Mutational analysis of a nanobody designed against Immunity protein 22

The target was Immunity protein 22 from Eubacterium, or possibly one domain of it.

Target sequence: MFCQSDVFWNNISEQNVSGDDIAEYIYSSDYLNTQNPTEYCEIENEYNPDLIRYFFEAEKYQTEEEYKEIFFQGFLDGDIDKKEYYAAELAFKNLINILSVKSNVYVYYEFLAPIDKNSPFHNSSDVDFDFEFVKSNQGKFVQIVDKFKLEQISILFAREIVIGYLIFDNIKSVLVCSGMHGYILSAEKLNRKLLNDISSQVRIEKVY

Starting nanobody, numbered sequentially along the chain: EVQLVESGGGLVQAGGSLRLSCVASGIILSNRAMAWYRQPPGNERDWVATIMDVITRYADSVKGRFTVSRDNAKNTLYLQMNSLEPEDTATYYCWDNRNEIWGQGTLVTVSS

Predicted structure:
């Protein structure tokens, strides 16, 4: 039960954290306690209101529909402009690298779907994934110290091969993403220099 | 031992709705990715939806019509299916990604 910020971040440093502990920290009590599926669809503030929320997106296109067609599905279909797709993927990877310079990095993830020959994971031959590492560590709280493994993990999130969290302890922030956009949930206001570095790569804005 | 038991399938007319349930035992749903798959008659199993906490994803063919959710207190995964089409006819399975375990399935038939 790590609902309080100090308790959660102390247990992060000792690596004594589960997926349930992360969920209890970042989501609102109303979301966690909803027992009616219709009410789940109507909950508008699913995150913990005590956390500062920053929206980020790696693509520079202005419409949500254009984004979904280009980045969300295009990897699987192969018809999008690959230059713009890979520019966004690089921006997302650079975001993670920027956050990692200021913090230790932890990850918790699970595969989006079973791995088979038609999986996006199998179609990612342009990246030398350590598949044994990725498969053996799903569902576990893991510290990532190797820069090349962090870049591989970043791509797995960007391509929606996995879903989960990236955790940055020195800045007390949790990144929750849907592909290459999502939220940074922070116990503390991110400093101006860090926000400037982030904004050079991705769109970022504070959400009340 | 881990068990997943689906229910709620049946015959429904096009445009109708059904809610499928998947009751889990031997695991805790709230800390893992859970998914729905479907197998149309004579075809391969197709991914339908995945949920992990607040993160949901849907196959294009069901976006806007289907909603995946869970009730953590009942350890139950749901699939709300609206605006059903004959092409949605299939046996629906829930899937525990971490243990790679399928349920027994529940048949949904959508008549035109």
């Amino acid at each position: 039960m790590f609902c309080q910020s100090d308790v959660f971040w102390n247990n992060i440093s000792e690596q004594n954290v589960s997926g349930d502990d992360i969920a209890e920290y970042i989501y609102s009590s109303d979301y966690l306690n909803t027992q009616n599926p219709t009410e789940y669809c109507e909950i508008e503030n699913e995150y913990n209101p005590d956390l500062i929320r920053y929206f980020f997106e790696a693509e520079k296109y202005q419409t949500e529909e254009e984004y979904k067609e280009i980045f969300f599905q295009g990897f699987l279909d192969g018809d999008i402009d690959k230059k713009e797709y890979y520019a966004a993927e690089l921006a997302f990877k650079n975001l993670i690298n920027i956050l990692s310079v200021k913090s230790n990095v932890y990850v918790y993830y699970e595969f989006l779907a079973p791995i088979d020959k038609n999986s996006p994971f199998h179609n990612s031959s342009d990246v030398d994934f350590d598949f044994e590492f990725v498969k053996s560590n799903q569902g576990k709280f893991v510290q990532i110290v190797d820069k090349f493994k962090l870049e591989q993990i970043s791509i797995l999130f960007a391509r929606e091969i996995v879903i989960g969290y990236l955790i940055f302890d020195n800045i007390k922030s949790v990144l929750v993403c849907s592909g290459m956009h999502g939220y940074i949930l922070s116990a503390e206001k991110l400093n101006r220099k860090l926000l400037n570095d982030i904004s050079s790569q991705v769109r970022i804005e504070k959400v009340y | 031992e881990v068990q997943l038991v689906e229910s709620g399938g049946g015959l429904v007319q096009a445009g109708g709705s059904l809610r499928l349930s998947c009751v889990a035992s031997g695991i805790i749903l709230s800390n893992r990715a859970m998914a729905w798959y479907r197998q149309p008659p004579g075809n391969e199993r197709d991914w339908v939806a995945t949920i992990m906490d607040v993160i949901t994803r849907y196959a294009d063919s069901v976006k806007g019509r289907f909603t995946v959710s869970r009730d953590n207190a009942k350890n139950t995964l749901y699939l709300q299916m609206n605006s059903l089409e004959p092409e949605d006819t299939a046996t629906y399975y829930c899937w525990d990604n971490r243990n790679e375990i399928w349920g027994q399935g529940t048949l949904v038939t959508v008549s035109s």

All structures and outcomes described here were computed predictions, and none was measured in the laboratory.

The first mutant, A33W in CDR1, had lower predicted affinity than the starting design. In that parent, A33 lay against the target's E110 and hydrogen-bonded to it through the backbone. The mutant could not be placed reliably, perhaps because so close an approach left no room for an indole ring.

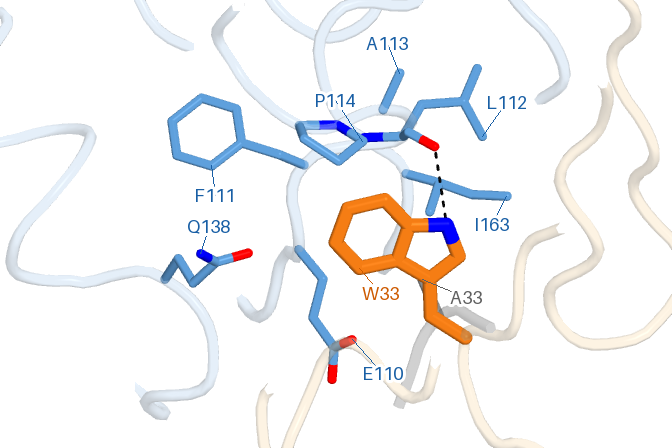
A33W near target E110, F111 and L112, with the old side chain gray, the new one orange and target residues blue. Only one of the repeated predictions is pictured each time, with dashes for its possible hydrogen bonds; only those that persist from model to model count as bonds in the text.

R98N, in CDR3, was inferior to the parent by the score. The arginine had formed a salt bridge with target E110 and a hydrogen bond with Y108. Asparagine, shorter and uncharged, gave no dependable binding mode, suggesting that reach and positive charge mattered here.

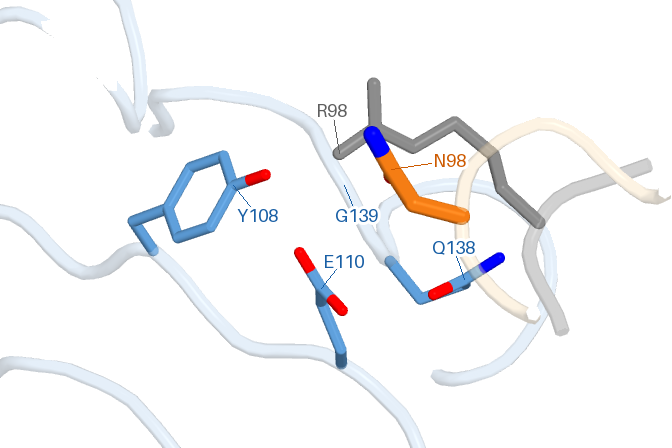
R98N beside target Y108 and E110.

With D53P, in CDR2, predicted affinity decreased. D53 had rested on target Y27, with a side-chain hydrogen bond to Y165 and a backbone one to Y31. The mutant's placement was uncertain. Proline offers no polar side chain and restricts the backbone, and either could have disturbed this arrangement.

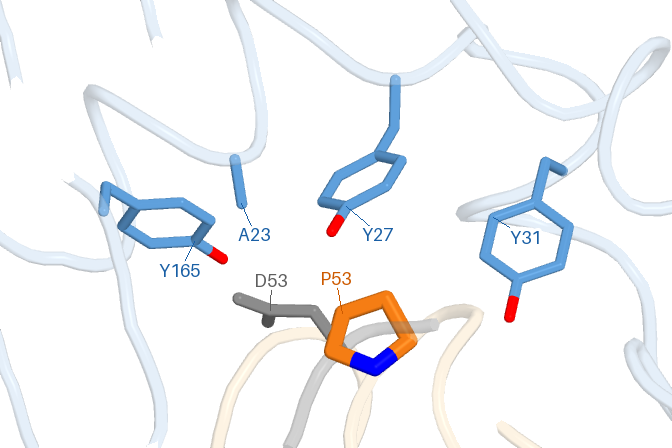
D53P among target Y27, Y31 and Y165.

At the neighbouring position, M52S lowered predicted affinity. The methionine had lain across a largely nonpolar patch formed by target Y108, I163, G164 and Y165. No convincing complex emerged with serine, which was probably too small and polar to cover that surface.

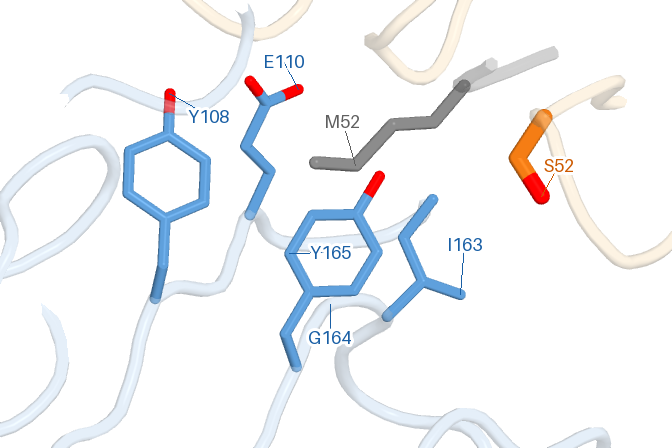
M52S at the target patch of Y108, I163, G164 and Y165.

V54G, also in CDR2, increased predicted affinity and became the parent. Valine had touched target Y27, Y31, E46 and Y47, with a backbone hydrogen bond to Y31. Glycine gave these up for a backbone hydrogen bond to Y27. Elsewhere, the binder's N31 gained a hydrogen bond to target Y108 and its I55 reached G164, while its R57 stopped packing against E160. Glycine's conformational freedom may have let the loop settle more favourably.

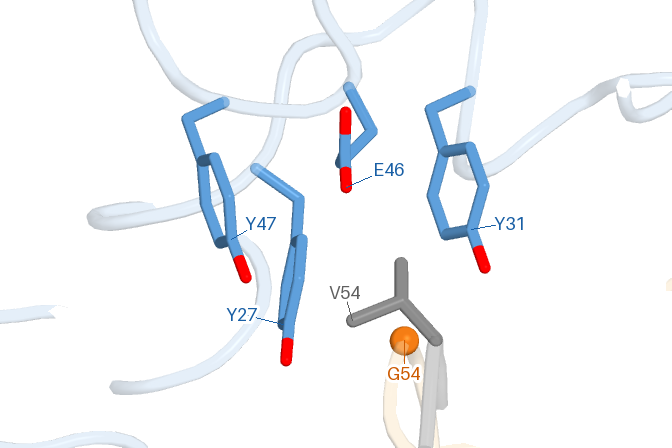
V54G near target Y27, Y31, E46 and Y47.

On this background, M52L left predicted affinity essentially unchanged and was not retained. Leucine kept methionine's contacts with target Y108 and I163, losing only G164. A hydrophobic side chain of similar size seemed an adequate substitute.

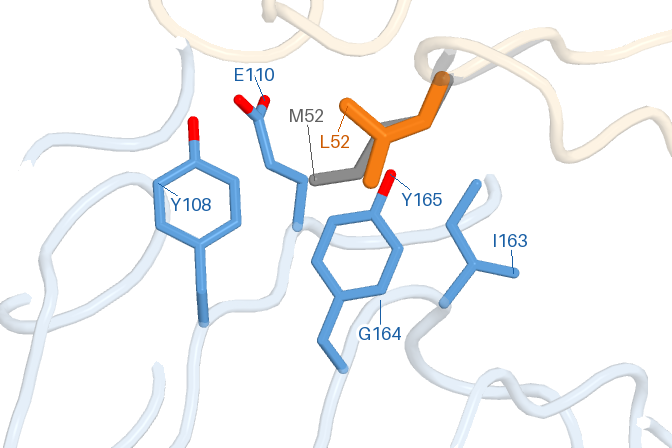
M52L against target Y108, I163 and G164.

The CDR2 mutant T56K was superior by the score and was carried forward with V54G. Threonine had made no consistent target contact, and lysine only grazed target Y31 and S178. The binder's R57 gained packing against S178, but its N97 lost contact with F111 and its E100 lost a salt bridge to K135. These changes did not readily explain the gain, although added positive charge may have suited this acidic target.

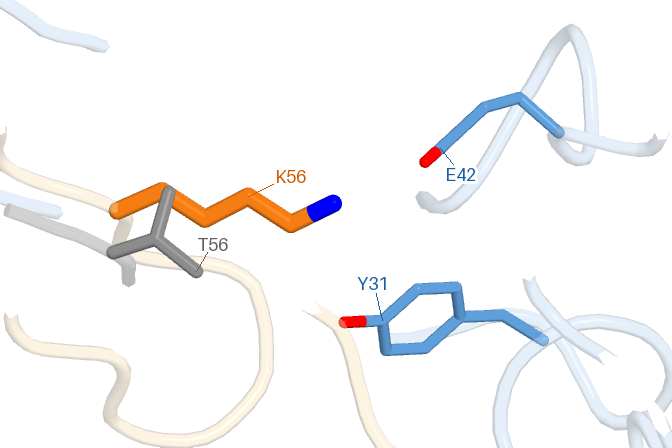
T56K with target Y31 and E42.

When M52L was introduced into the new parent, predicted affinity again held level. Here methionine touched target Y108, E110, I163, G164 and Y165, whereas leucine reached only E110 and I163. The binder also lost hydrogen bonds from N31 to target D20 and from G54 to Y27, while its D53 gained contact with A23. The smaller footprint carried no evident cost, but methionine was kept.

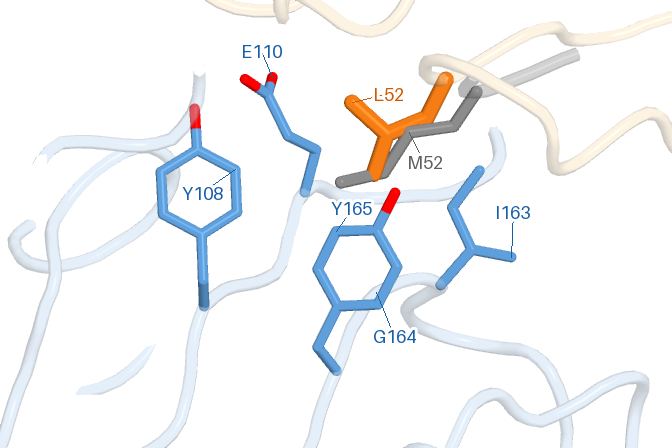
M52L with target Y108, E110, I163, G164 and Y165.

S30N, in CDR1, was comparable to the parent by the score and was not adopted. Serine had hydrogen-bonded to target D20, which asparagine merely brushed, and the binder's E100 regained its salt bridge with K135. The serine's bond was apparently dispensable, or its loss was offset.

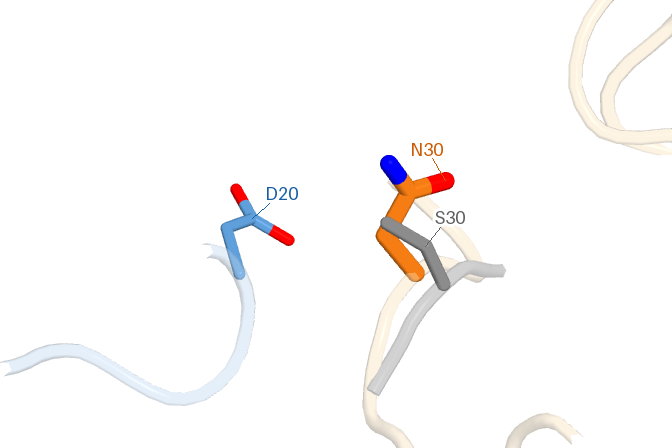
S30N next to target D20.

Predicted affinity fell with D53W. Tryptophan preserved aspartate's packing on target Y27 and backbone bond to Y31, and spread onto D20, A23 and L32, but the hydrogen bond to Y165 disappeared. The binder's N31 also lost its bond to D20, although its E100 paired with K135. Broader packing seemingly could not replace the polar contacts.

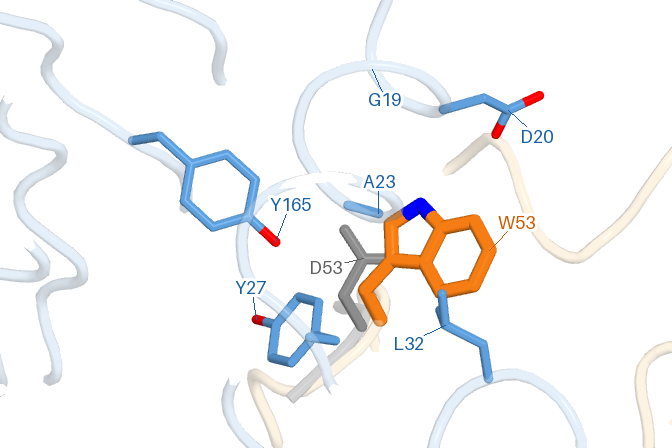
D53W among target D20, A23, Y27, L32 and Y165.

M52V caused a large decrease in predicted affinity. Whereas methionine spanned the target patch from Y108 to Y165, the valine mutant had no reliable placement. Together with the serine and leucine results, this suggested that the position needed length as well as hydrophobicity, which the short, β-branched valine could not supply.

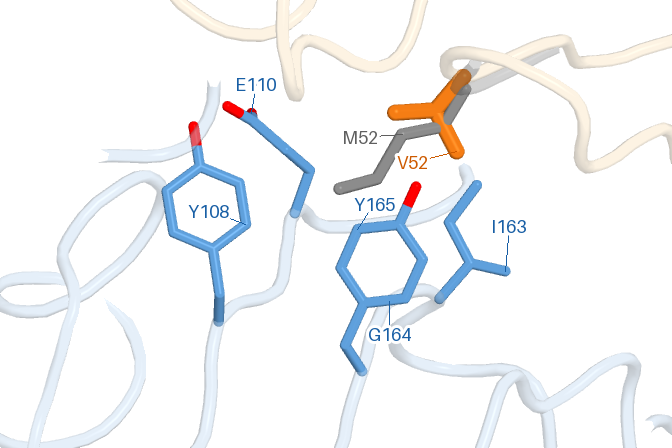
M52V laid onto the parent's pose, beside target Y108, I163 and Y165.

R98W proved inferior by the score. Tryptophan lay against target Q138 and G139, giving up arginine's salt bridge with E110 and hydrogen bond with Y108. CDR2 contacts shifted too: the binder's D53 left target Y27 and Y31 for A23 and came close to the like-charged D20, while its G54 switched its backbone bond from Y27 to Y31. As with asparagine, loss of the charge opposite E110 was a plausible cause.

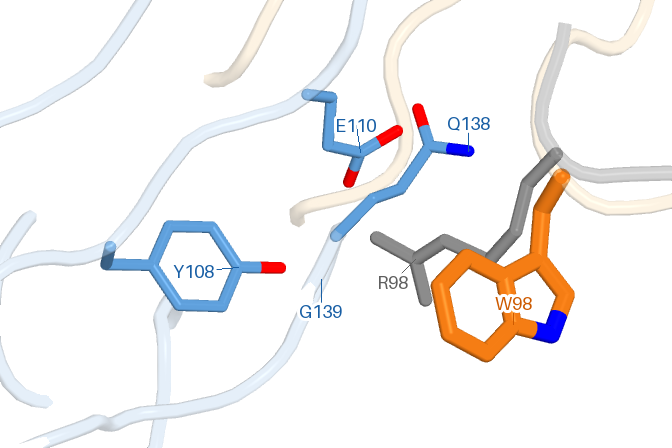
R98W with target Y108, E110, Q138 and G139.

The D53V mutant showed reduced predicted affinity. Valine touched only target A23, forfeiting aspartate's contacts with Y27, Y31 and Y165. The binder's G54 picked up a backbone bond to Y31 and its R57 bonded to the backbone of C177, but its S30 and K63 lost their partners, target D20 and E69. None of the replacements at position 53 could accept a side-chain hydrogen bond from Y165, which may explain their shared decline.

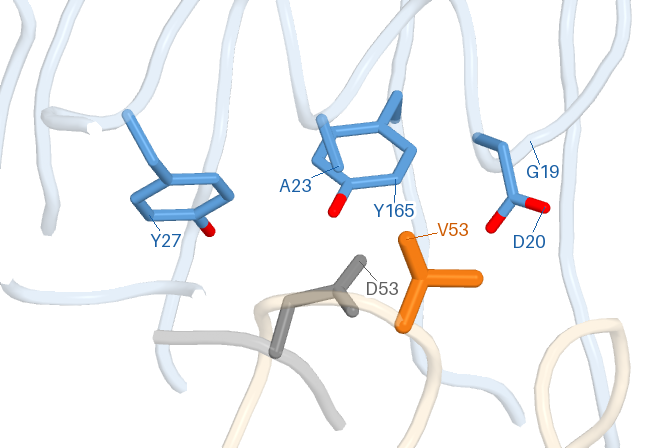
D53V near target A23, Y27 and Y165.

R57S, in CDR2, made little difference to predicted affinity, and the parent stood. Arginine had formed salt bridges with target E69 and E160, packed against L112 and S178, and hydrogen-bonded to S178. Serine made just a hydrogen bond to E160, while the binder's N97 recovered contact with F111 and its S69 lost P37. The salt bridges may have been worth little once the cost of removing water from the charges was paid.

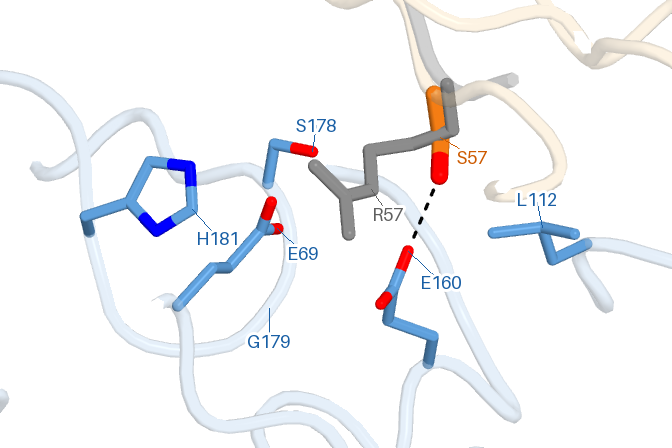
R57S with target E69, L112, E160 and S178.

Predicted affinity dropped sharply with T50R, in CDR2. Threonine had sat against target L112 and hydrogen-bonded to its backbone. No credible complex was obtained with arginine, whose long, charged side chain probably could not fit this close, mostly nonpolar site.

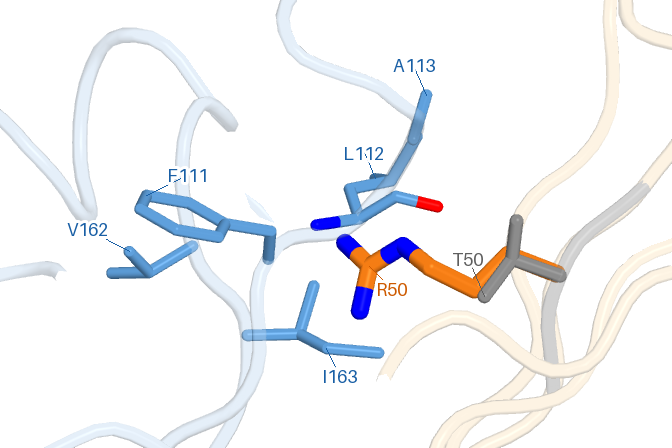
T50R laid onto the parent's pose, near target F111, L112 and I163.

N31G, in CDR1, raised predicted affinity and joined V54G and T56K in the parent. Asparagine had touched target G19 and hydrogen-bonded to D20 and Y108, whereas glycine kept only the backbone bond to Y108. The binder's S30 now packed against D20 and its N72 formed a backbone hydrogen bond with L32, though its R57 lost packing on S178. Removing the side chain may have allowed CDR1 to sit closer to the target.

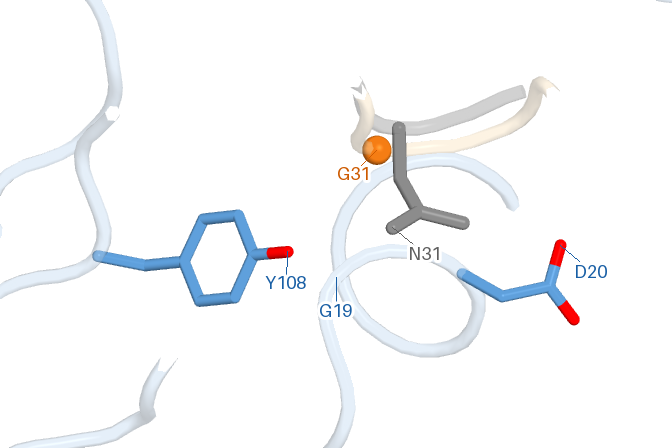
N31G beside target G19, D20 and Y108.

At the same position, G31M was far inferior by the score. Methionine retained glycine's backbone bond to target Y108 and added contacts with G19, I22, A23, Y108 and Y165. However, the contacts that the binder's S30 and N72 had gained with glycine both vanished. The bulk probably displaced the surrounding binder surface, outweighing the added packing.

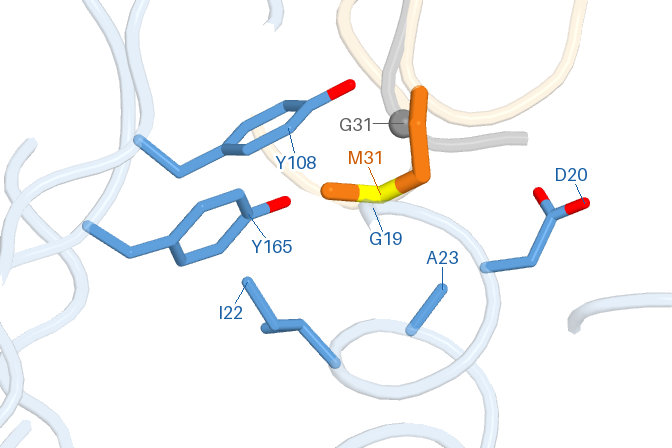
G31M among target G19, I22, A23, Y108 and Y165.

W95I, at the base of CDR3, increased predicted affinity and was retained. Tryptophan had packed against target P114, which isoleucine scarcely reached. The binder's N97 gained a hydrogen bond to the backbone of L112 and its R57 again packed on S178, while its N72 lost the bond to L32. The benefit was therefore probably indirect, with the smaller residue letting CDR3 approach the target loop.

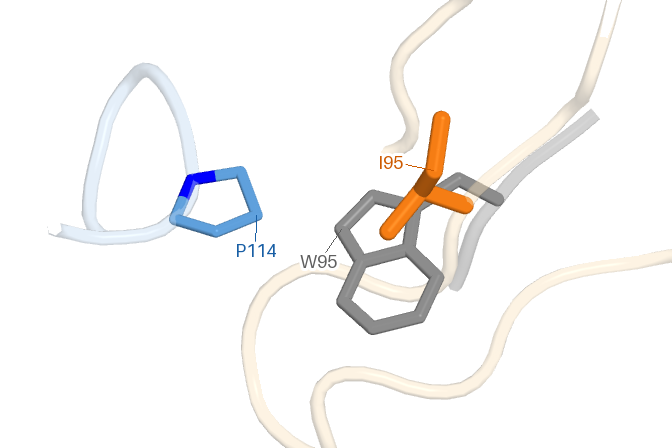
W95I next to target P114.

The best design overall combined N31G, V54G, T56K and W95I. It was far superior to the starting nanobody by the score, and its interface was predicted with confidence.

Final sequence: EVQLVESGGGLVQAGGSLRLSCVASGIILSGRAMAWYRQPPGNERDWVATIMDGIKRYADSVKGRFTVSRDNAKNTLYLQMNSLEPEDTATYYCIDNRNEIWGQGTLVTVSS

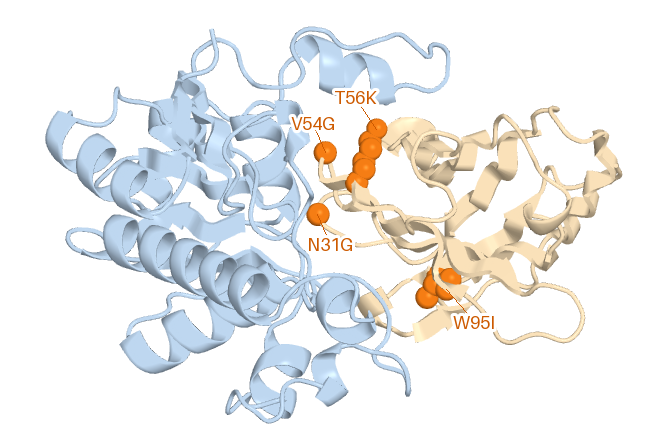
The final complex, with the target pale blue, the binder pale orange and side chains that differ from the start as orange spheres.

Taken together, the predictions favoured a binder anchored by CDR2, with a long hydrophobic residue at position 52, methionine or leucine, over the target patch around I163, and aspartate at 53 to accept a hydrogen bond from target Y165. They also favoured arginine at binder position 98 opposite target E110, and compact residues at 33 and 50, where alanine and threonine fitted against target E110 and L112. The binder's framework residues Y37 and W47 covered the target's L112–P114 stretch, although neither was varied.

Around these anchors, the predictions preferred glycine at binder positions 31 and 54, each bonding through its backbone to a target tyrosine, along with isoleucine over tryptophan at 95 and lysine over threonine at 56. Positions 30 and 57 tolerated the polar substitutions tried. The changes to avoid were bulky residues at 31, 33 or 50, short ones at 52, nonpolar ones at 53 and loss of the charge at 98. On this target, additional side-chain contacts were a poor guide to predicted affinity, and several gains came from making a residue smaller.